# Mutations in a minibinder designed against gamma-glutamylaminecyclotransferase

The target is gamma-glutamylaminecyclotransferase from Percomorphaceae.

Target sequence: MARVLFYGTLKKGQPNYHHVLNRNNGNAEFLATAITIQRYPLVIATKDNIPFLLNLPGQGQRVHGELYQVDEKMLKYLDIFESVPNLYQRTVEEVEITEWAGKEEEKPPGRTIDAFVYSTTAYQPSWLSLPTYKSYDSYGDHGLTYVCEED

Starting binder sequence: MTFAELRKKYSYDGISRLFRLLYRRLYEEGKLTEENIQKALDYVEYAASRPEKYDLDSKKEIRRLVDAFFQ

Co-folded model of the target and the binder:
Amino acid sequence: MARVLFYGTLKKGQPNYHHVLNRNNGNAEFLATAITIQRYPLVIATKDNIPFLLNLPGQGQRVHGELYQVDEKMLKYLDIFESVPNLYQRTVEEVEITEWAGKEEEKPPGRTIDAFVYSTTAYQPSWLSLPTYKSYDSYGDHGLTYVCEED
Amino acid sequence: MTFAELRKKYSYDGISRLFRLLYRRLYEEGKLTEENIQKALDYVEYAASRPEKYDLDSKKEIRRLVDAFFQ
């Protein structure tokens, strides 16, 4: 079992959430909402309006996400989905729990926990001039609605 | 060339789309190896360097290129 923070299209209510719910991909259990301890630039880039978390610690903002416990099958699926390590890299990050939703007996004793996060070093320099976000919403006021690559 | 280098050299969004589809199909066919990933990267570079011949903004062209890679 592994803990993963989803900050982008895989969050509940976002366009790719169905991949998290699909038992053929593995199992995922929602644990909490959380925020990264470290700041990272979360930008929306390309013509497909994809949220990218840039692996530039100390820049941008602390990023809001959803913390899940996933099995090995789901973790492998996510790595393939993110084309690891060529497109994205999976790292361990400290996150602050904002609201626990898991089983009460499994609630961590502190407010922070380690989780896997997908970020990228494979970004265009021009992306550093884009707006950064605390929280991603495909349908947000920015008007940059996600375009699925398969469509 | 690495994917990061390709993205820096060529600003086409279709580079990502093409590579991700090649990567996923290599995995599905049990062929996701370092050698085949490099072949996929070389193929993406070949297409990206010829914008007069390949329209990497076209989803139909991307699909055709993926199919051709696996023939």

All structures and all changes in binding described here are computed predictions, not measurements.

## Helix 2 and its neighbors

The first mutant carries R20I, in helix 2 of the binder. The original arginine forms a salt bridge with target E149, hydrogen bonds to the backbone of target F81 and lies against target L87. The calculation disfavors the mutation, and the starting design remains the parent sequence. Isoleucine retains only the contact with L87. A short hydrocarbon side chain can stand in for the nonpolar stem of arginine but not for its charged tip, so the lost polar interactions are the likely cost.

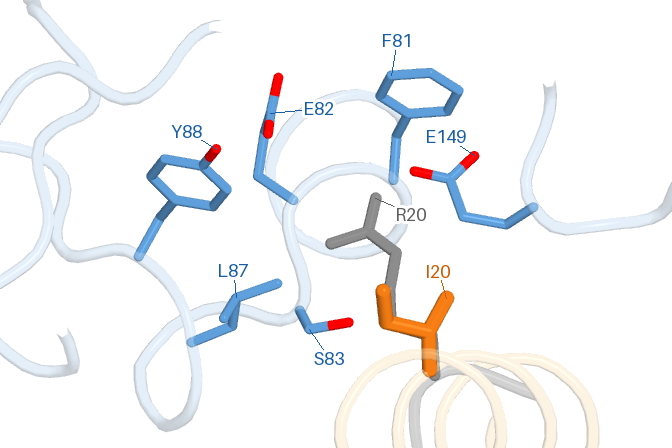
R20I near target F81, L87 and E149, with the old side chain in gray, the new one in orange and target residues in blue. Here and below, any dashes link polar atoms that lie close in one sampled model; only those that persist from model to model count as bonds in the text.

The next mutant combines A4F in helix 1 with L21N and R24H in helix 2. In the parent, A4 rests on target A122, L21 grazes target E150, and R24 lies against target F81 and hydrogen bonds to its backbone. This combination is strongly disfavored by the calculation. F4 contacts target T121 instead of A122, N21 stays at the margin, and H24 shifts toward target I80 while bonding to the backbones of both I80 and F81. Binder R20 also loses its bond to F81, and binder R7 leaves target W127. These indirect losses may matter, but the penalty cannot be assigned to any one mutation.

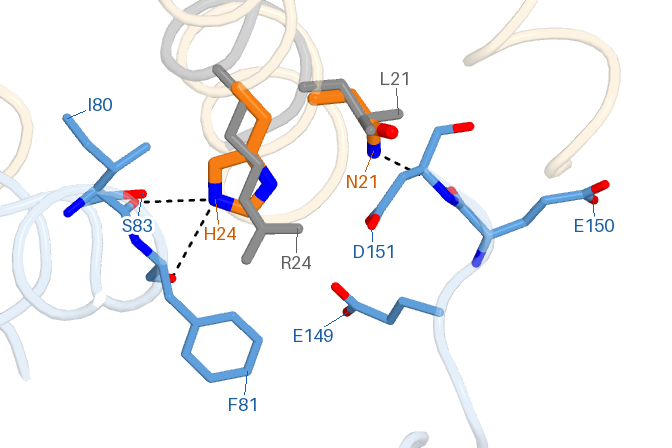
R24H and L21N, shown with target I80, F81, E149 and E150.

Y23F removes the hydroxyl from a helix 2 tyrosine that sits against target I80 and S83 and hydrogen bonds to the backbone of target V84. The calculation is essentially indifferent, and the parent keeps its tyrosine. Phenylalanine gives up the hydrogen bond but preserves the contacts with I80 and S83, which suggests that the ring matters more than the hydroxyl.

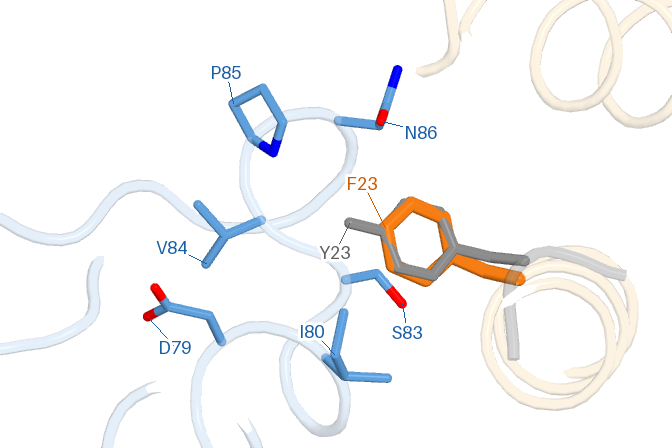
Y23F beside target I80, S83 and V84.

S16W replaces a serine, early in helix 2, that only brushes target L87. The calculation strongly favors this mutant, which becomes the parent sequence. The tryptophan reaches target F52, L87 and Y88, a hydrophobic and largely aromatic patch that serine leaves mostly uncovered. Burying this surface plausibly outweighs the loss of a hydrogen bond from binder R7 to the backbone of target A122, and of a contact between binder K59 and target D151.

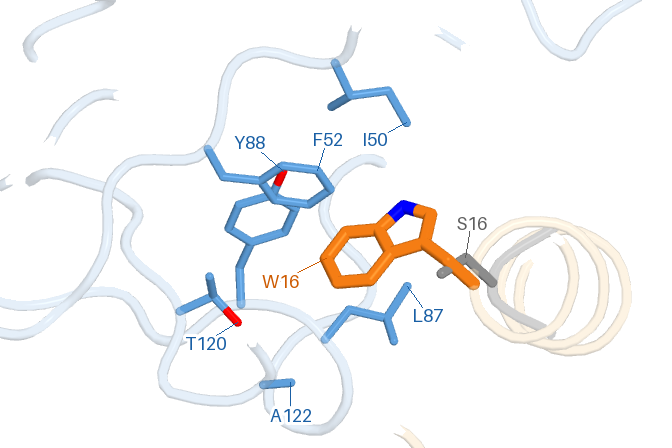
S16W among target I50, F52, L87, Y88, T120 and A122.

## Helix 1, the following loop and nearby helix 2 positions

A4F, R7L and F19A are introduced together. In helix 1, A4 touches target A122, and R7 extends along target A122, Y123, Q124 and W127; in helix 2, F19 covers target N86 and L87. The result is strongly disfavored. F4 again moves to target T121, L7 reaches only A122 and Q124, and A19 keeps L87 but loses N86. Binder Y23 also parts from target I80, although binder W16 gains contacts with A122 and W127. Removing the F19 ring is one possible cause. So is the bulk of F4, present in both strongly disfavored combinations so far, but neither change is tested alone.

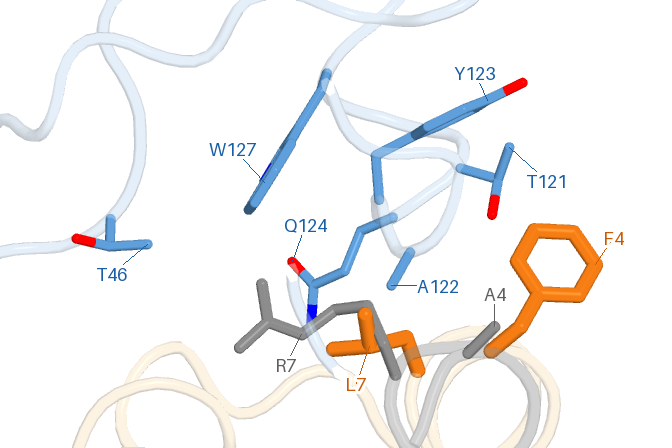
R7L and A4F along target T121, A122, Y123, Q124 and W127.

Another mutant brings together D13Q, R17N and R24V. Binder D13, in the loop before helix 2, touches target T46 and bonds to the backbone of target K47. Binder R17 forms a salt bridge with target D48 and bonds to the backbone of target E149, while R24 engages target F81. The calculation weighs heavily against the set. Q13 preserves the loop contacts and adds a hydrogen bond to D48, but N17 offers D48 only a neutral hydrogen bond and no longer reaches E149. V24 loses F81 and only skims target I80. Binder K59 picks up a salt bridge with D48, yet removing two arginines from this acidic neighborhood probably costs more, although the individual effects are not separable.

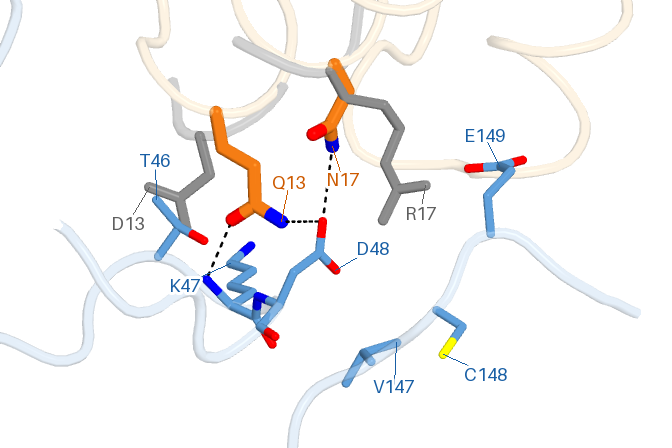
D13Q and R17N near target T46, K47, D48 and E149.

S11D alters a loop serine that has only a glancing contact with target Q124. The mutation is neither favored nor disfavored, and it is not carried forward. Aspartate lies more closely against Q124 but forms no new hydrogen bond or salt bridge, as might be expected at a peripheral position.

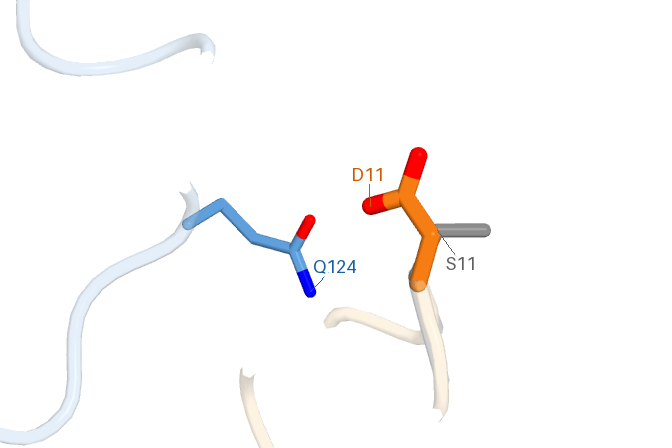
S11D next to target Q124.

The following mutant contains A4E, R7A and Q38R. Binder A4 touches target A122, R7 spans target A122 through Q124 as well as W127, and Q38, in helix 3, has no persistent contact with the target. The calculation favors the combination, and all three mutations enter the parent sequence. E4 hydrogen bonds to target T121 and lies against T121 and A122. A7 retains only A122, while binder K8 now bonds to the backbones of target T121 and Y123, and binder F3 gains target N86. Shortening residue 7 may let helix 1 settle so that its neighbors can make these bonds. R38 remains away from the target, and this mutant alone does not show how the benefit is shared.

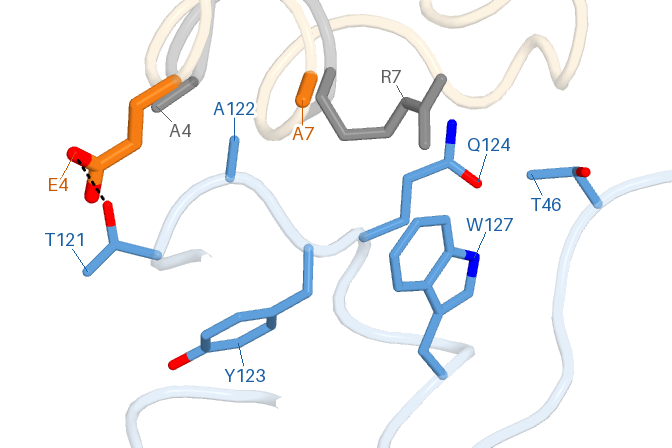
R7A and A4E beside target T121, A122, Y123, Q124 and W127.

S11D is then made in the new parent, where the serine still only grazes target Q124. Once more the calculation shows no clear preference, and serine stays. This time the aspartate hydrogen bonds to target S126. An exposed hydrogen bond competes with water, which may explain why it adds so little.

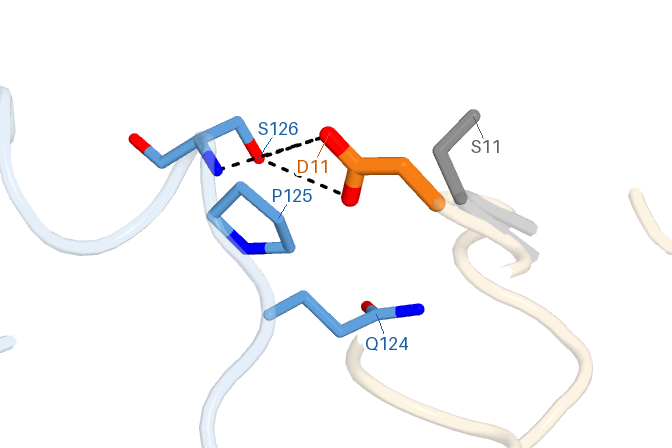
S11D with target Q124, P125 and S126.

## The target-facing side of helix 2

Y27P changes a tyrosine late in helix 2 that rests against target I80. The substitution is disfavored by the calculation. Proline still touches I80, but it has a smaller surface and lacks the backbone amide hydrogen used in helical bonding. Contacts also shift at a distance: binder A7 loses target A122, K8 loses its bond to target T121, and W16 loses target T120, while binder Y12 moves onto the target. A distorted helix that changes how the whole binder sits would be consistent with this pattern.

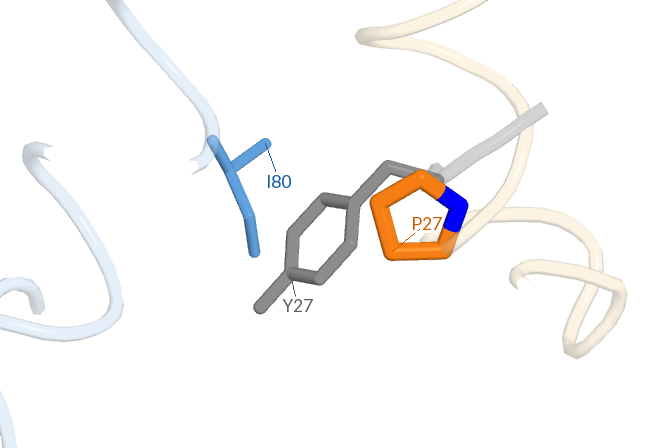
Y27P against target I80.

R24F replaces an arginine that, in this parent, lies against target F81, bonds to its backbone and forms a salt bridge with target E150. Here the calculation prefers the parent. The phenylalanine turns to target Y77 and I80, and this nonpolar contact apparently does not repay the lost interactions. Histidine and valine at this position also appear in disfavored mutants, although only phenylalanine is tested alone. All three lack the reach and full positive charge of arginine.

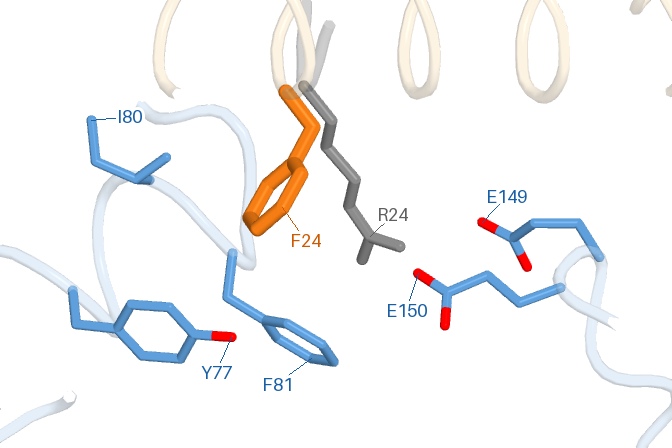
R24F near target Y77, I80, F81 and E150.

F19Y adds a hydroxyl to the ring that covers target N86 and L87. Small as it is, the change is strongly disfavored. Y19 keeps both contacts and gains a hydrogen bond to N86, so the local interactions do not explain the result. Elsewhere, binder W16 loses target T120, A122 and W127, and binder Y12 moves onto target T46, F52 and A122. Accommodating the hydroxyl may displace the binder from its preferred position.

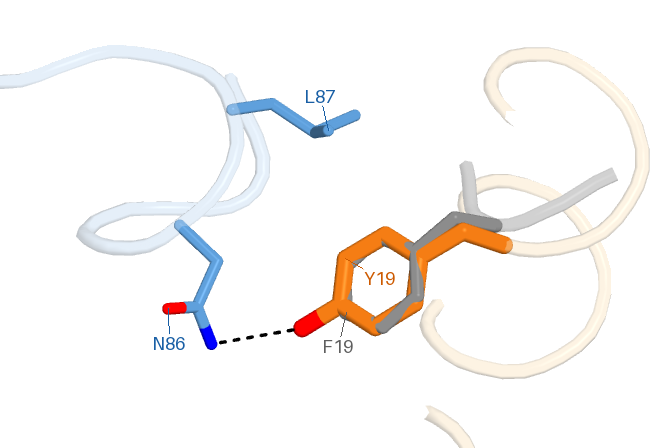
F19Y beside target N86 and L87.

W16Q exchanges the tryptophan, which now touches target F52, L87, Y88, T120, A122 and W127, for a flexible polar residue. The calculation treats mutant and parent as about equal, and tryptophan is retained. Q16 leaves the hydrophobic patch and hydrogen bonds to target E149. Binder Y12 moves onto target T46 and F52, and the backbone of binder A7 bonds to target Q124, while binder R24 loses target F81. The new contacts may compensate, but similar movements of Y12 occur in disfavored mutants, so the explanation is incomplete. Tryptophan is strongly favored over serine in the starting design, yet it is not uniquely suitable in this later parent.

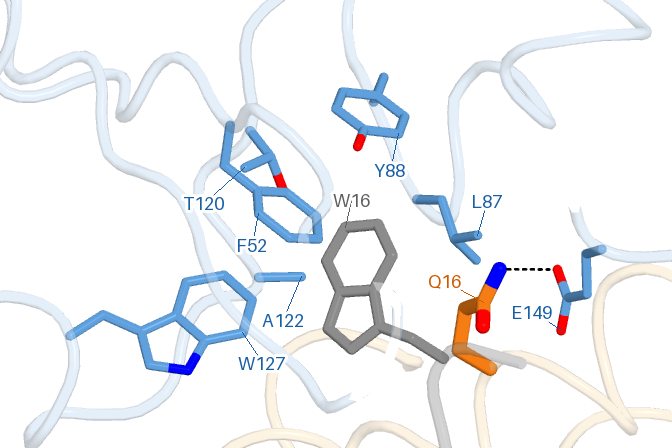
W16Q with target F52, L87, Y88, T120, A122, W127 and E149.

## Contacts with the target's loops

E4S shortens the helix 1 glutamate that hydrogen bonds to target T121 and touches both T121 and A122. The calculation disfavors the shorter side chain. Serine keeps only A122, much as the original alanine does. This single mutation supports a contribution from E4 to the earlier favored combination, probably through its bond to T121. Reach alone may be insufficient, since phenylalanine touches T121 without bonding to it and appears only in disfavored mutants.

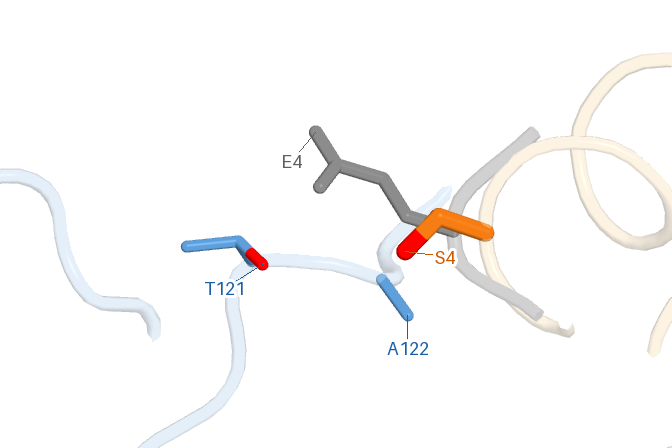
E4S next to target T121 and A122.

Y23S removes the ring that lies against target I80 and S83 and presents a hydroxyl to the backbone of target V84. This mutant is heavily disfavored by the calculation. Serine makes only a faint contact with S83, and binder W16 also loses target T120, A122 and W127. Taken with the neutral result for Y23F, this points to aromatic bulk as the useful feature at position 23, perhaps because it also steadies the placement of helix 2.

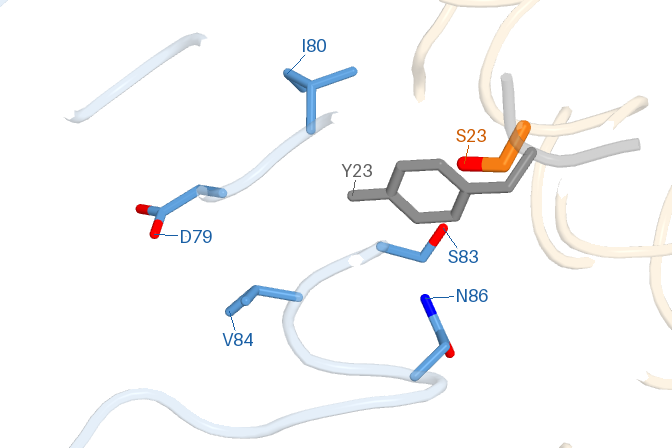
Y23S near target I80, S83 and V84.

I15L changes a residue near the start of helix 2 that has no lasting contact with the target. The calculation favors leucine, and the mutant becomes the parent sequence. L15 only brushes target Q124; elsewhere, binder K59 gains a salt bridge with target D48 and binder F3 loses target N86. These contacts offer little explanation. Leucine generally suits a helix better than beta-branched isoleucine does, so the benefit may arise within the binder.

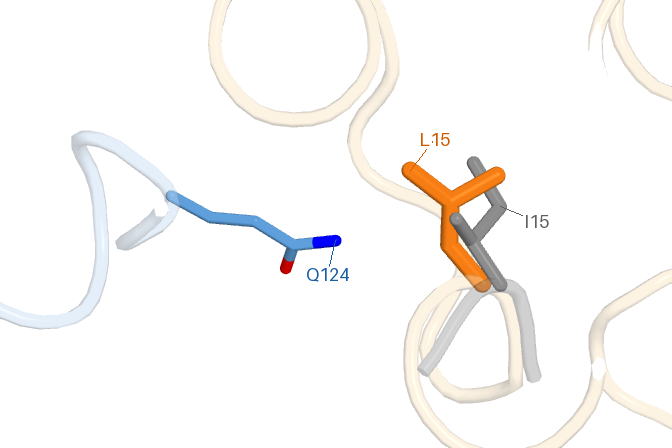
I15L near target Q124.

## The resulting interface

The best design carries A4E, R7A, I15L, S16W and Q38R. The calculation strongly favors it over the starting design and models its interface with confidence.

Final binder sequence: MTFEELAKKYSYDGLWRLFRLLYRRLYEEGKLTEENIRKALDYVEYAASRPEKYDLDSKKEIRRLVDAFFQ

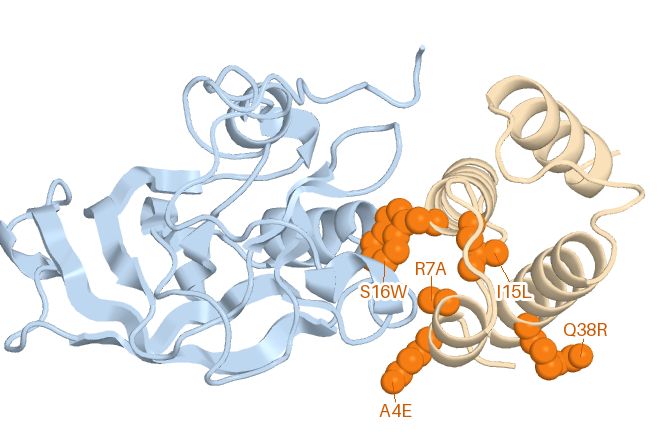
The whole final complex, with the target in pale blue, the binder in pale orange and the side chains that differ from the start as orange spheres.

The predictions favor a binder whose helix 2 presents aromatic side chains to the target's nonpolar surface. Position 23 calls for a ring against target I80 and S83, with or without a hydroxyl, and position 19 prefers phenylalanine over target N86 and L87. At position 16, tryptophan covers the patch around target F52, L87 and Y88, although glutamine does about as well in the one parent where it is tried.

Around these rings, the predictions favor long, positively charged side chains facing the target's acidic residues. Binder R20 pairs with target E149, and binder R17 and K59 pair with target D48, although R17 is never changed alone and K59 is not varied. Arginine is also preferred at position 24, even though it is not among the final model's contacts. Along target T121 to Y123, the favored arrangement is glutamate at binder position 4 together with a small residue at 7 and backbone bonds from K8. Leucine is preferred to isoleucine at 15, and position 11 accepts serine or aspartate.

The predictions argue against replacing R20 or R24 with hydrophobic residues, shortening residue 4 or 23 to serine, adding a hydroxyl at 19 and placing proline at 27. Phenylalanine at 4 is also suspect, though only on the evidence of combined mutations.